User: The target is a restriction endonuclease type IV Mrr domain-containing protein from Cyanobacteriota, possibly just one domain: MVPRFLQKAAKNIVKEAIKEIQKTLLDTFKDIILGQGTLDRKELGQLVGQIDKMTGEEFEEFLSICFKRLGYVVKTTPKSNDFGADLILINQGNKTVVQAKRYKKTVGSAAVQEVVGAIKYYGANNAIVITNSKFTSSAYALARPNGVELWDREKLIDLILRAKTMNQQ

The starting nanobody, numbered sequentially along its chain, is: QVQLQESGGGLVQAGGSLRLSCAGSGRTDNILSMAWFRQAPGKEREFVSSINWITNKTVYRDSVKGRFTIARDNAANAVYLQMNSLKPEDTAVYYCAAYDYREKRLYWGQGTQVTVSS

The predicted pose of the binder on its target:
């Protein structure tokens, strides 16, 4: 007769397997960012490709996870009435408003205009627009005089790598 | 809308090896992992192994760990189960499964028979 503690251990393994099978894309990203090990270029390529499949809300939560790992206090704004910011980052008294754009297309100057409005509304020191894609030349032209940082796909990849490195410390 | 097709089953002597494959087709955008289950006559379907497409994390039932290896095909929505040191107790219909995390629905293949004779 199998002892009860061995029966429970076998049951826990099945529960772990079911939990692993049922993971969402966001759960999988959490495992990558918060887990041990390194992120090789093949895994990075697969991860970046899967970001394009996220909903806007999943993308915002993903960014929140990354910024929290980098030491920011992160506040999310409501789905509606966000006043031009999706995230608010706080670090050592500095407040940064973030507009997140998960698009297959290039991001234009409208996103910059939105985050500029958010600076004043939230009393922020800094502003960032982050995308899984690219920005237009007009977006860069408007961002520069308004002090808005534009984080394209390459800067998003850098954010992911930095967040992963911090977790391994 | 996900179709799964198993292959590679058959009859083998104890101590032998088989390699099962499972190919997925259809709307697989939200499939992040695939798994193998098995069902012996008169028994409930039981978990064998799983692999996550993104992390490559594998999970194995204890009774097959070290004998069975799950792996993905890099170019396709496909997985393999390499079964070594087969025992009569491994005799079962083996099912491929995939979970669509947005629909919250588990899809199954039709199964492939594995018979291990003593």
């Amino acid at each position: 007769m199998v002892p009860r503690f061995l029966q429970k251990a076998a049951k826990n393994i099945v529960k772990e397997a079911i939990k692993e099978i049922q993971k969402t894309l966001l759960d999988t990203f959490k495992d990558i960012i918060l887990g041990q090990g390194t992120l090789d270029r093949k895994e990075l390529g697969q991860l970046v490709g899967q970001i394009d499949k996220m909903t806007g809300e999943e993308f915002e939560e993903f960014l929140s996870i990354c910024f929290k790992r980098l030491g920011y206090v992160v506040k999310t704004t409501p789905k509606s009435n966000d006043f031009g910011a999706d995230l608010i980052l706080i670090n050592q008294g500095n407040k940064t408003v973030v507009q997140a754009k998960r698009y297959k297309k290039t991001v234009g100057s409208a996103a910059v205009q939105e985050v500029v409005g958010a600076i004043k509304y939230y009393g922020a020191n800094n502003a960032i627009v982050i995308t899984n894609s690219k920005f237009t030349s007009s977006a860069y032209a408007l961002a520069r005089p308004n002090g808005v940082e534009l984080w394209d796909r390459e800067k998003l990849i850098d954010l992911i790598l930095r967040a992963k490195t911090m977790n391994q410390q | 809308q996900v179709q799964l097709q198993e292959s590679g089953g058959g009859l083998v002597q104890a101590g032998g090896s088989l390699r099962l494959s499972c190919a997925g087709s259809g709307r697989t955008d939200n499939i992040l992992s695939m798994a193998w289950f098995r069902q012996a006559p008169g028994k409930e379907r039981e978990f064998v192994s799983s692999i996550n497409w993104i992390t490559n994390k594998t999970v194995y039932r204890d009774s097959v760990k070290g004998r069975f290896t799950i792996a993905r095909d890099n170019a396709a929505n496909a997985v393999y189960l390499q079964m070594n040191s087969l025992k009569p107790e491994d005799t079962a219909v083996y099912y491929c499964a995939a979970y669509d995390y947005r629909e919250k629905r588990l899809y199954w293949g039709q199964g492939t028979q594995v018979t291990v004779s003593s």

Model: All structures and binding changes discussed here are computational predictions, not measurements.

User: In the nanobody's CDR2, N52 only grazes target E20 and T28. What does N52Q do?

Model: Predicted binding is reduced. Q52 hydrogen-bonds to target T28, but binder V59 loses its packing on E20. The longer amide may fit only at a cost to neighboring contacts. The starting design remains the template, the design on which each new mutant is built and judged.

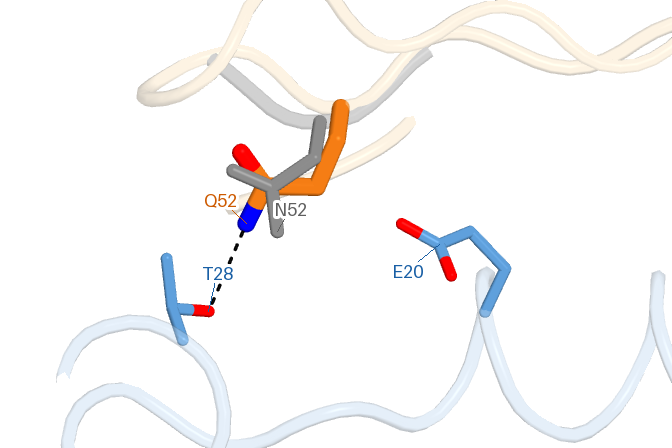
N52Q beside target E20 and T28, with the old side chain gray, the new one orange and target residues blue. Dashes in these pictures mark polar contacts in a single prediction; only those that persist from model to model count as bonds in the text.

User: Binder K57 in CDR2 forms salt bridges with target E16 and E20 and lies near the like-charged K23. How does K57R compare?

Model: Predicted binding is essentially unchanged, so K57 stays. Arginine keeps the E20 bridge, loses E16 and still sits near K23. Elsewhere, hydrogen bonds form to target K53 and Q22, while binder R102 loses its bridge to E58. These changes may roughly cancel.

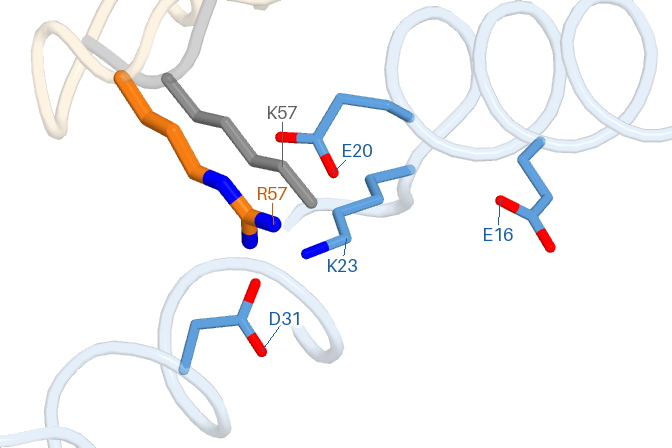
K57R with target E16, E20, K23 and D31.

User: I54, also in CDR2, rests against target T28 and Q50. What about I54L?

Model: It is predicted to strengthen binding, and this mutant becomes the template. Leucine keeps T28 and reaches target L47 in place of Q50. Branching farther from the backbone probably lets it meet this more hydrophobic partner. Binder S33 also trades its hydrogen bond to the I21 backbone for packing on that residue.

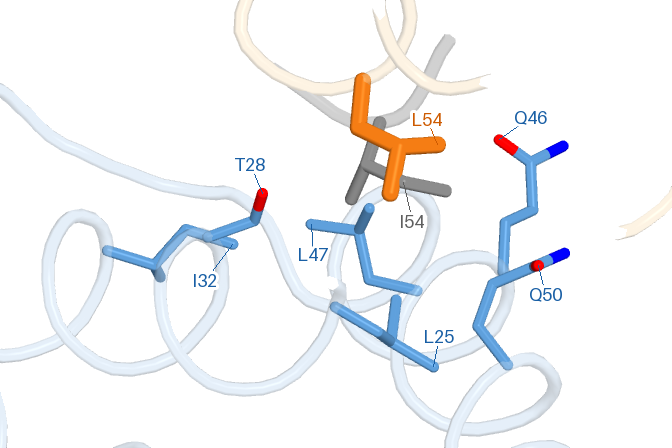
I54L among target L25, T28, I32, Q46, L47 and Q50.

User: Binder S33 in CDR1 now hydrogen-bonds to the backbone of target E20, and both it and S50 in CDR2 touch I21. What happens with S33R/S50D?

Model: Predicted binding is much weaker, and the pair is dropped. R33 adds a salt bridge to E20, but the nanobody shifts, and its K57 and V59 lose packing on E20 and A17, respectively. Both new charges lie against hydrophobic I21, which is plausibly costly, though their effects cannot be separated.

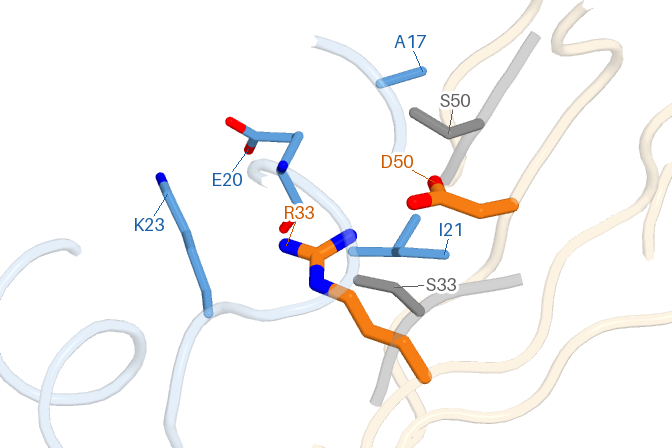
S33R/S50D near target A17, E20, I21 and K23.

User: D29 in the nanobody's CDR1 hydrogen-bonds through its backbone to target K53. And D29F?

Model: That is expected to hurt, so D29 is retained. The backbone bond survives, and the ring finds no new partner. The contacts do not explain the decline, though an exposed hydrophobic ring may be unfavorable.

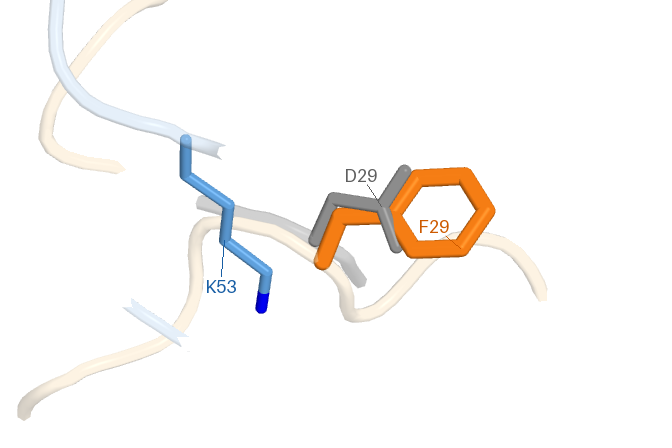
D29F beside target K53.

User: Back at binder S33, which touches target E20 and I21, what does S33D do alone?

Model: It is predicted to be severely damaging and is discarded. No reliable binding arrangement emerges. A carboxylate here would probably be repelled by E20 and poorly solvated against I21. Together with the arginine mutant, this suggests that the site suits a small, uncharged residue.

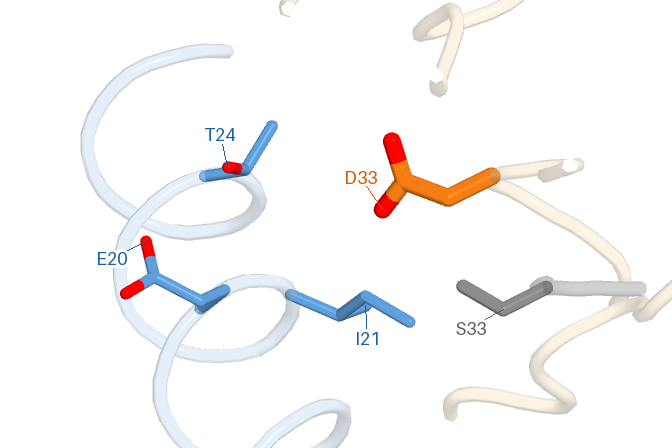
S33D with target E20, I21 and T24.

User: In CDR3, binder Y99 lies against target F5, I21 and Q22. How does Y99R fare?

Model: Predicted binding is sharply reduced, leaving the template as it is. The nanobody cannot be placed with confidence, so its new contacts are unknown. Replacing a ring with a flexible, charged chain likely suits this largely nonpolar patch poorly.

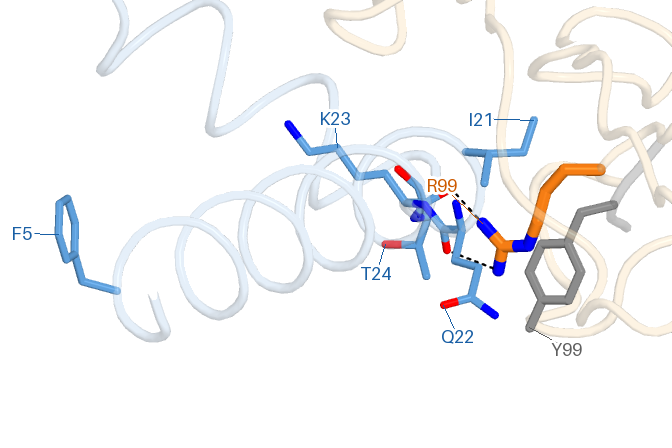
Y99R near target F5, I21, Q22, K23 and T24.

User: What about D29T, at the binder position whose backbone bonds to target K53?

Model: It is predicted to be tolerated, with no clear gain, and is not adopted. Threonine packs against K53 in place of the hydrogen bond. The negative charge seems dispensable, so the trouble with phenylalanine more likely came from its bulk or hydrophobicity.

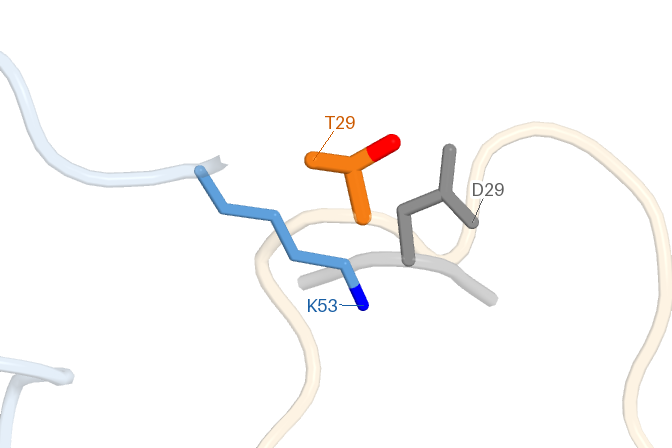
D29T beside target K53.

User: Binder V59 in CDR2 touches target E16, A17 and E20, while Y99 covers F5, I21 and Q22. What comes of V59M/Y99S?

Model: The pair is predicted to weaken binding and is set aside. M59 keeps A17 and E20 but leaves E16, and S99 replaces the ring's packing with a hydrogen bond to the I21 backbone. The nanobody shifts, gaining backbone bonds while its Y101 leaves target T24. These gains may not repay the lost packing, but either substitution could be responsible.

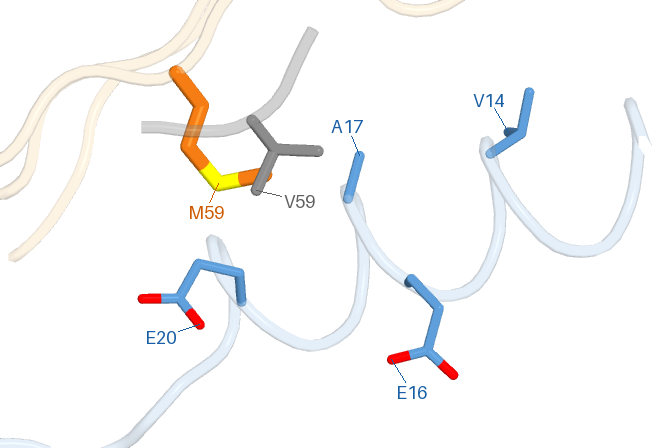
V59M with target V14, E16, A17 and E20.

User: Binder L54 contacts target T28 and L47, and L106 in CDR3 contacts F5. What is predicted for L54K/L106F?

Model: Much weaker binding, so neither is kept. The model finds no dependable arrangement for the complex. A lysine charge beside hydrophobic L47 is a plausible cause, although the phenylalanine is not tested separately.

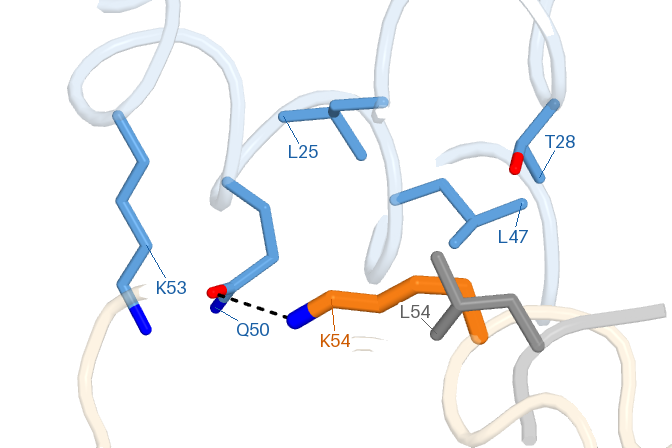
L54K among target L25, T28, L47, Q50 and K53.

User: W53 in the nanobody's CDR2 has no consistent contact with the target. Does W53L matter?

Model: Predicted binding is improved, and the template now carries W53L/I54L. Leucine makes no consistent contact either, so the interface offers no direct explanation. A smaller side chain might help the loop settle, but that is conjecture.

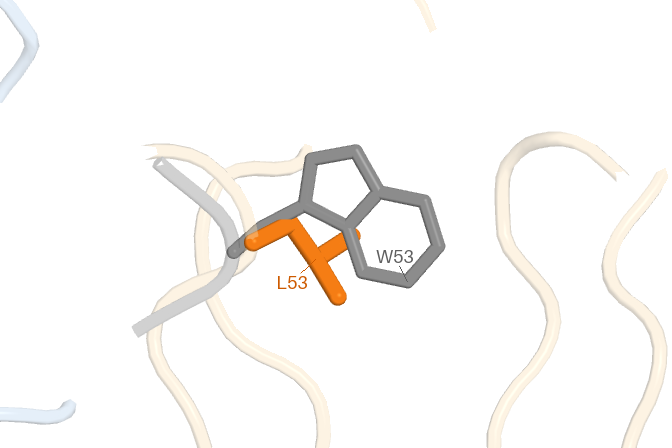
W53L, with no target residue close enough to be drawn.

User: Binder L32 in CDR1 sits on target T24 and L25, and L106 on F5. What does L32I/L106W do?

Model: It is predicted to be advantageous, and both substitutions join the template. Binder I32 keeps only L25, while W106 leaves F5 and spreads across target P3, I18, I21 and Q22. The nanobody shifts, bringing its A35 onto I21 and giving up framework contacts with target A10, K11 and I13. The broad indole ring plausibly fills a patch that leucine cannot, though L32I may also contribute.

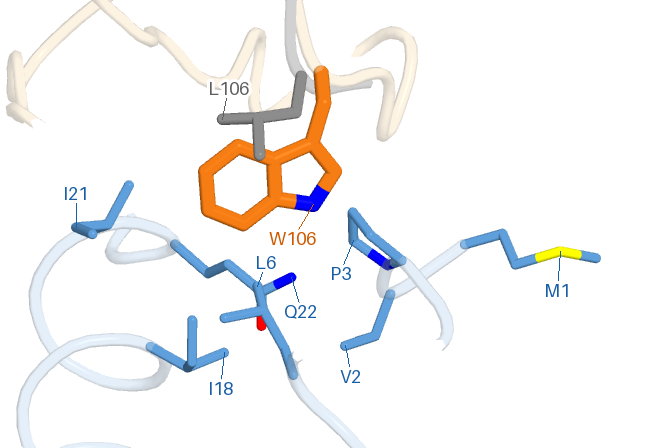
L106W with target M1, V2, P3, L6, I18, I21 and Q22.

User: In this template, binder N52 hydrogen-bonds to target T28 and Y99 rests on Q22. How about N52Q/Y99P?

Model: This mutant is expected to hurt considerably and goes no further. Q52 keeps the T28 bond and P99 touches I21, but binder A35 loses I21 and W106 loses I18. Proline may distort CDR3, although N52Q was already unfavorable on its own and may share the blame.

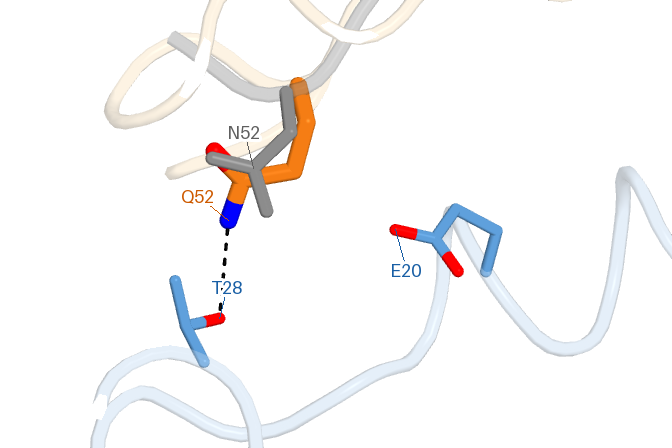
N52Q beside target E20 and T28.

User: Binder K57 forms a salt bridge with target E20 near K23, and Y101 in CDR3 lies on T24 and L25. What about K57R/Y101S?

Model: Predicted binding is greatly reduced, and the template stands. R57 preserves the bridge and is no longer close to K23, while S101 touches only T24. Since K57R was neutral on an earlier template, suspicion falls on the lost packing against L25, though this pair cannot establish that.

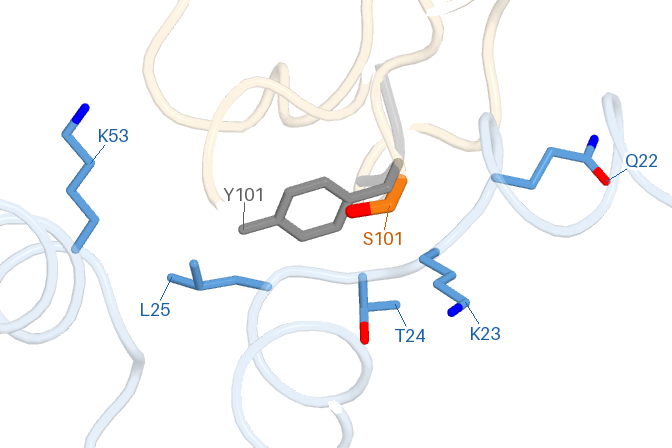
Y101S near target Q22, K23, T24, L25 and K53.

User: Binder L54 now touches target T28, L47 and Q50, while W106 spans P3, I18, I21 and Q22. What happens with L54F/W106L?

Model: Predicted binding is weaker, so L54 and W106 remain. F54 keeps the same partners, but L106 falls back to F5. The earlier framework contacts return as the nanobody shifts, while its S33 and A35 lose I21 and K57 loses the E20 bridge. This suggests that tryptophan supports the newer orientation, without ruling out a cost from F54.

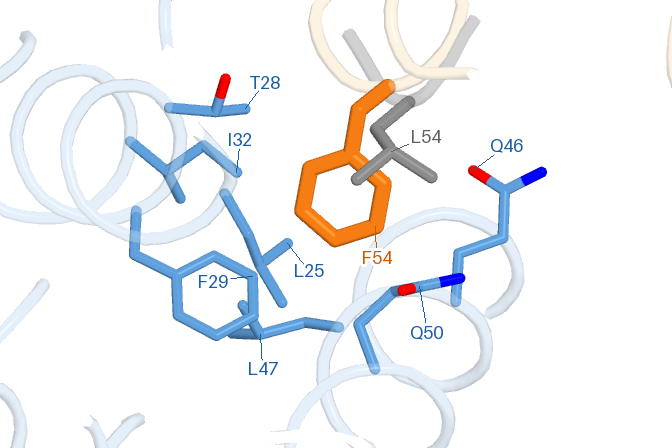
L54F among target L25, T28, F29, I32, Q46, L47 and Q50.

User: T55 in the nanobody's CDR2 contacts target I32, and Y99 contacts Q22. How does T55V/Y99H compare?

Model: Predicted binding is about the same, and the template is kept. V55 adds packing on target T28 and H99 holds Q22, while binder W106 loses I18. Valine resembles threonine in shape and histidine preserves a flat ring, so both may be adequate replacements, unless opposing effects cancel.

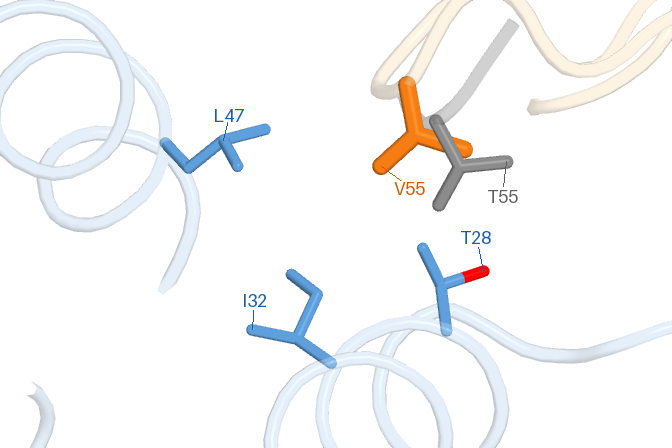
T55V with target T28, I32 and L47.

User: Binder I32 touches target L25, and R102 in CDR3 bonds to the K53 backbone and forms a salt bridge with E58. What does I32V/R102Y give?

Model: It is predicted to be damaging and is not carried forward. V32 touches T24 and L25, but Y102 has no lasting contact. Target L25 also gains binder L54 and loses Y101. Removing arginine's polar links is the likelier cause, though it is not isolated.

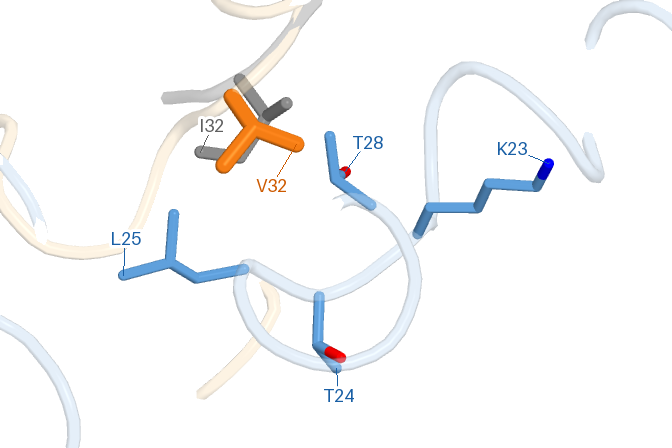
I32V near target K23, T24, L25 and T28.

User: What does Y101S do alone, where the binder's tyrosine lies on target T24 and L25?

Model: It is predicted to weaken binding, so Y101 stays. Serine reaches only T24, and binder A35 and V59 lose target I21 and A17, respectively. The ring probably both covers L25 and steadies the wider interface. The decline is smaller than with K57R/Y101S, so arginine may have added to that loss.

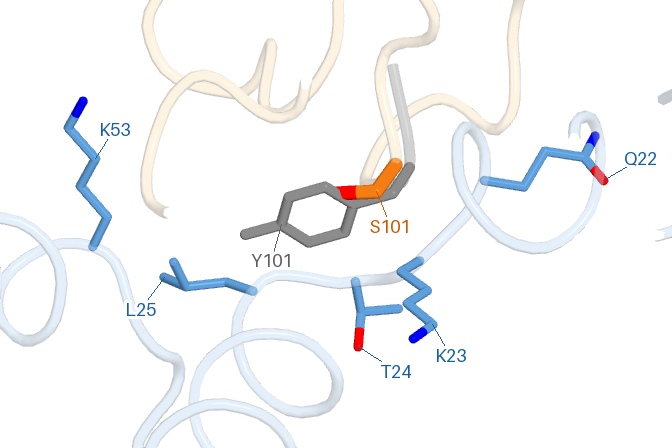
Y101S alone, with target Q22, K23, T24, L25 and K53.

User: Which design is best overall, and what does this target want from a binder?

Model: The best carries L32I/W53L/I54L/L106W, with a confidently modelled interface and much stronger predicted binding than the start: QVQLQESGGGLVQAGGSLRLSCAGSGRTDNIISMAWFRQAPGKEREFVSSINLLTNKTVYRDSVKGRFTIARDNAANAVYLQMNSLKPEDTAVYYCAAYDYREKRWYWGQGTQVTVSS

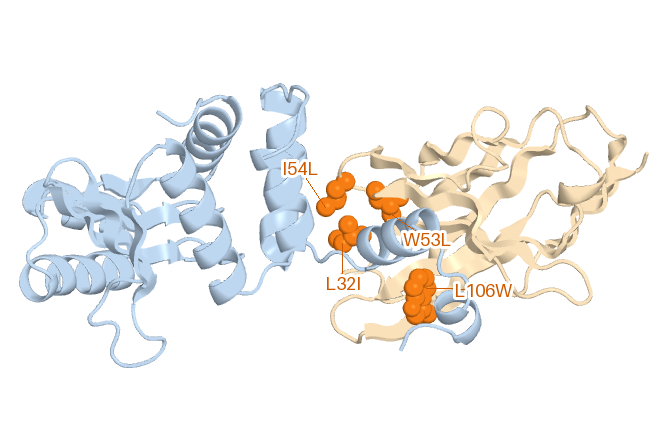
The final complex, with the target pale blue, the binder pale orange and side chains that differ from the start as orange spheres.

The predictions favor close, uncharged packing around target I21, supplied by binder S33, A35, F47, S50 and W106. They favor leucine at binder 54 against target T28 and L47, a large ring at 101 over T24 and L25, and probably tryptophan at 106 and a flat ring at 99. Binder I32 adds packing on L25, while framework F37, R45 and W108 cover target F5. Leucine is preferred to tryptophan at 53, for reasons the contacts do not reveal.

Around this core, the favored polar pattern is asparagine at binder 52 for target T28, a positive side chain at 57 for E20, and probably arginine at 102 for K53 and E58. The predictions argue against aspartate at 33, arginine at 99, glutamine at 52, phenylalanine at 29 and serine at 101. Paired substitutions also caution, less firmly, against other charges beside target I21 or L47 and against serine or proline at binder 99.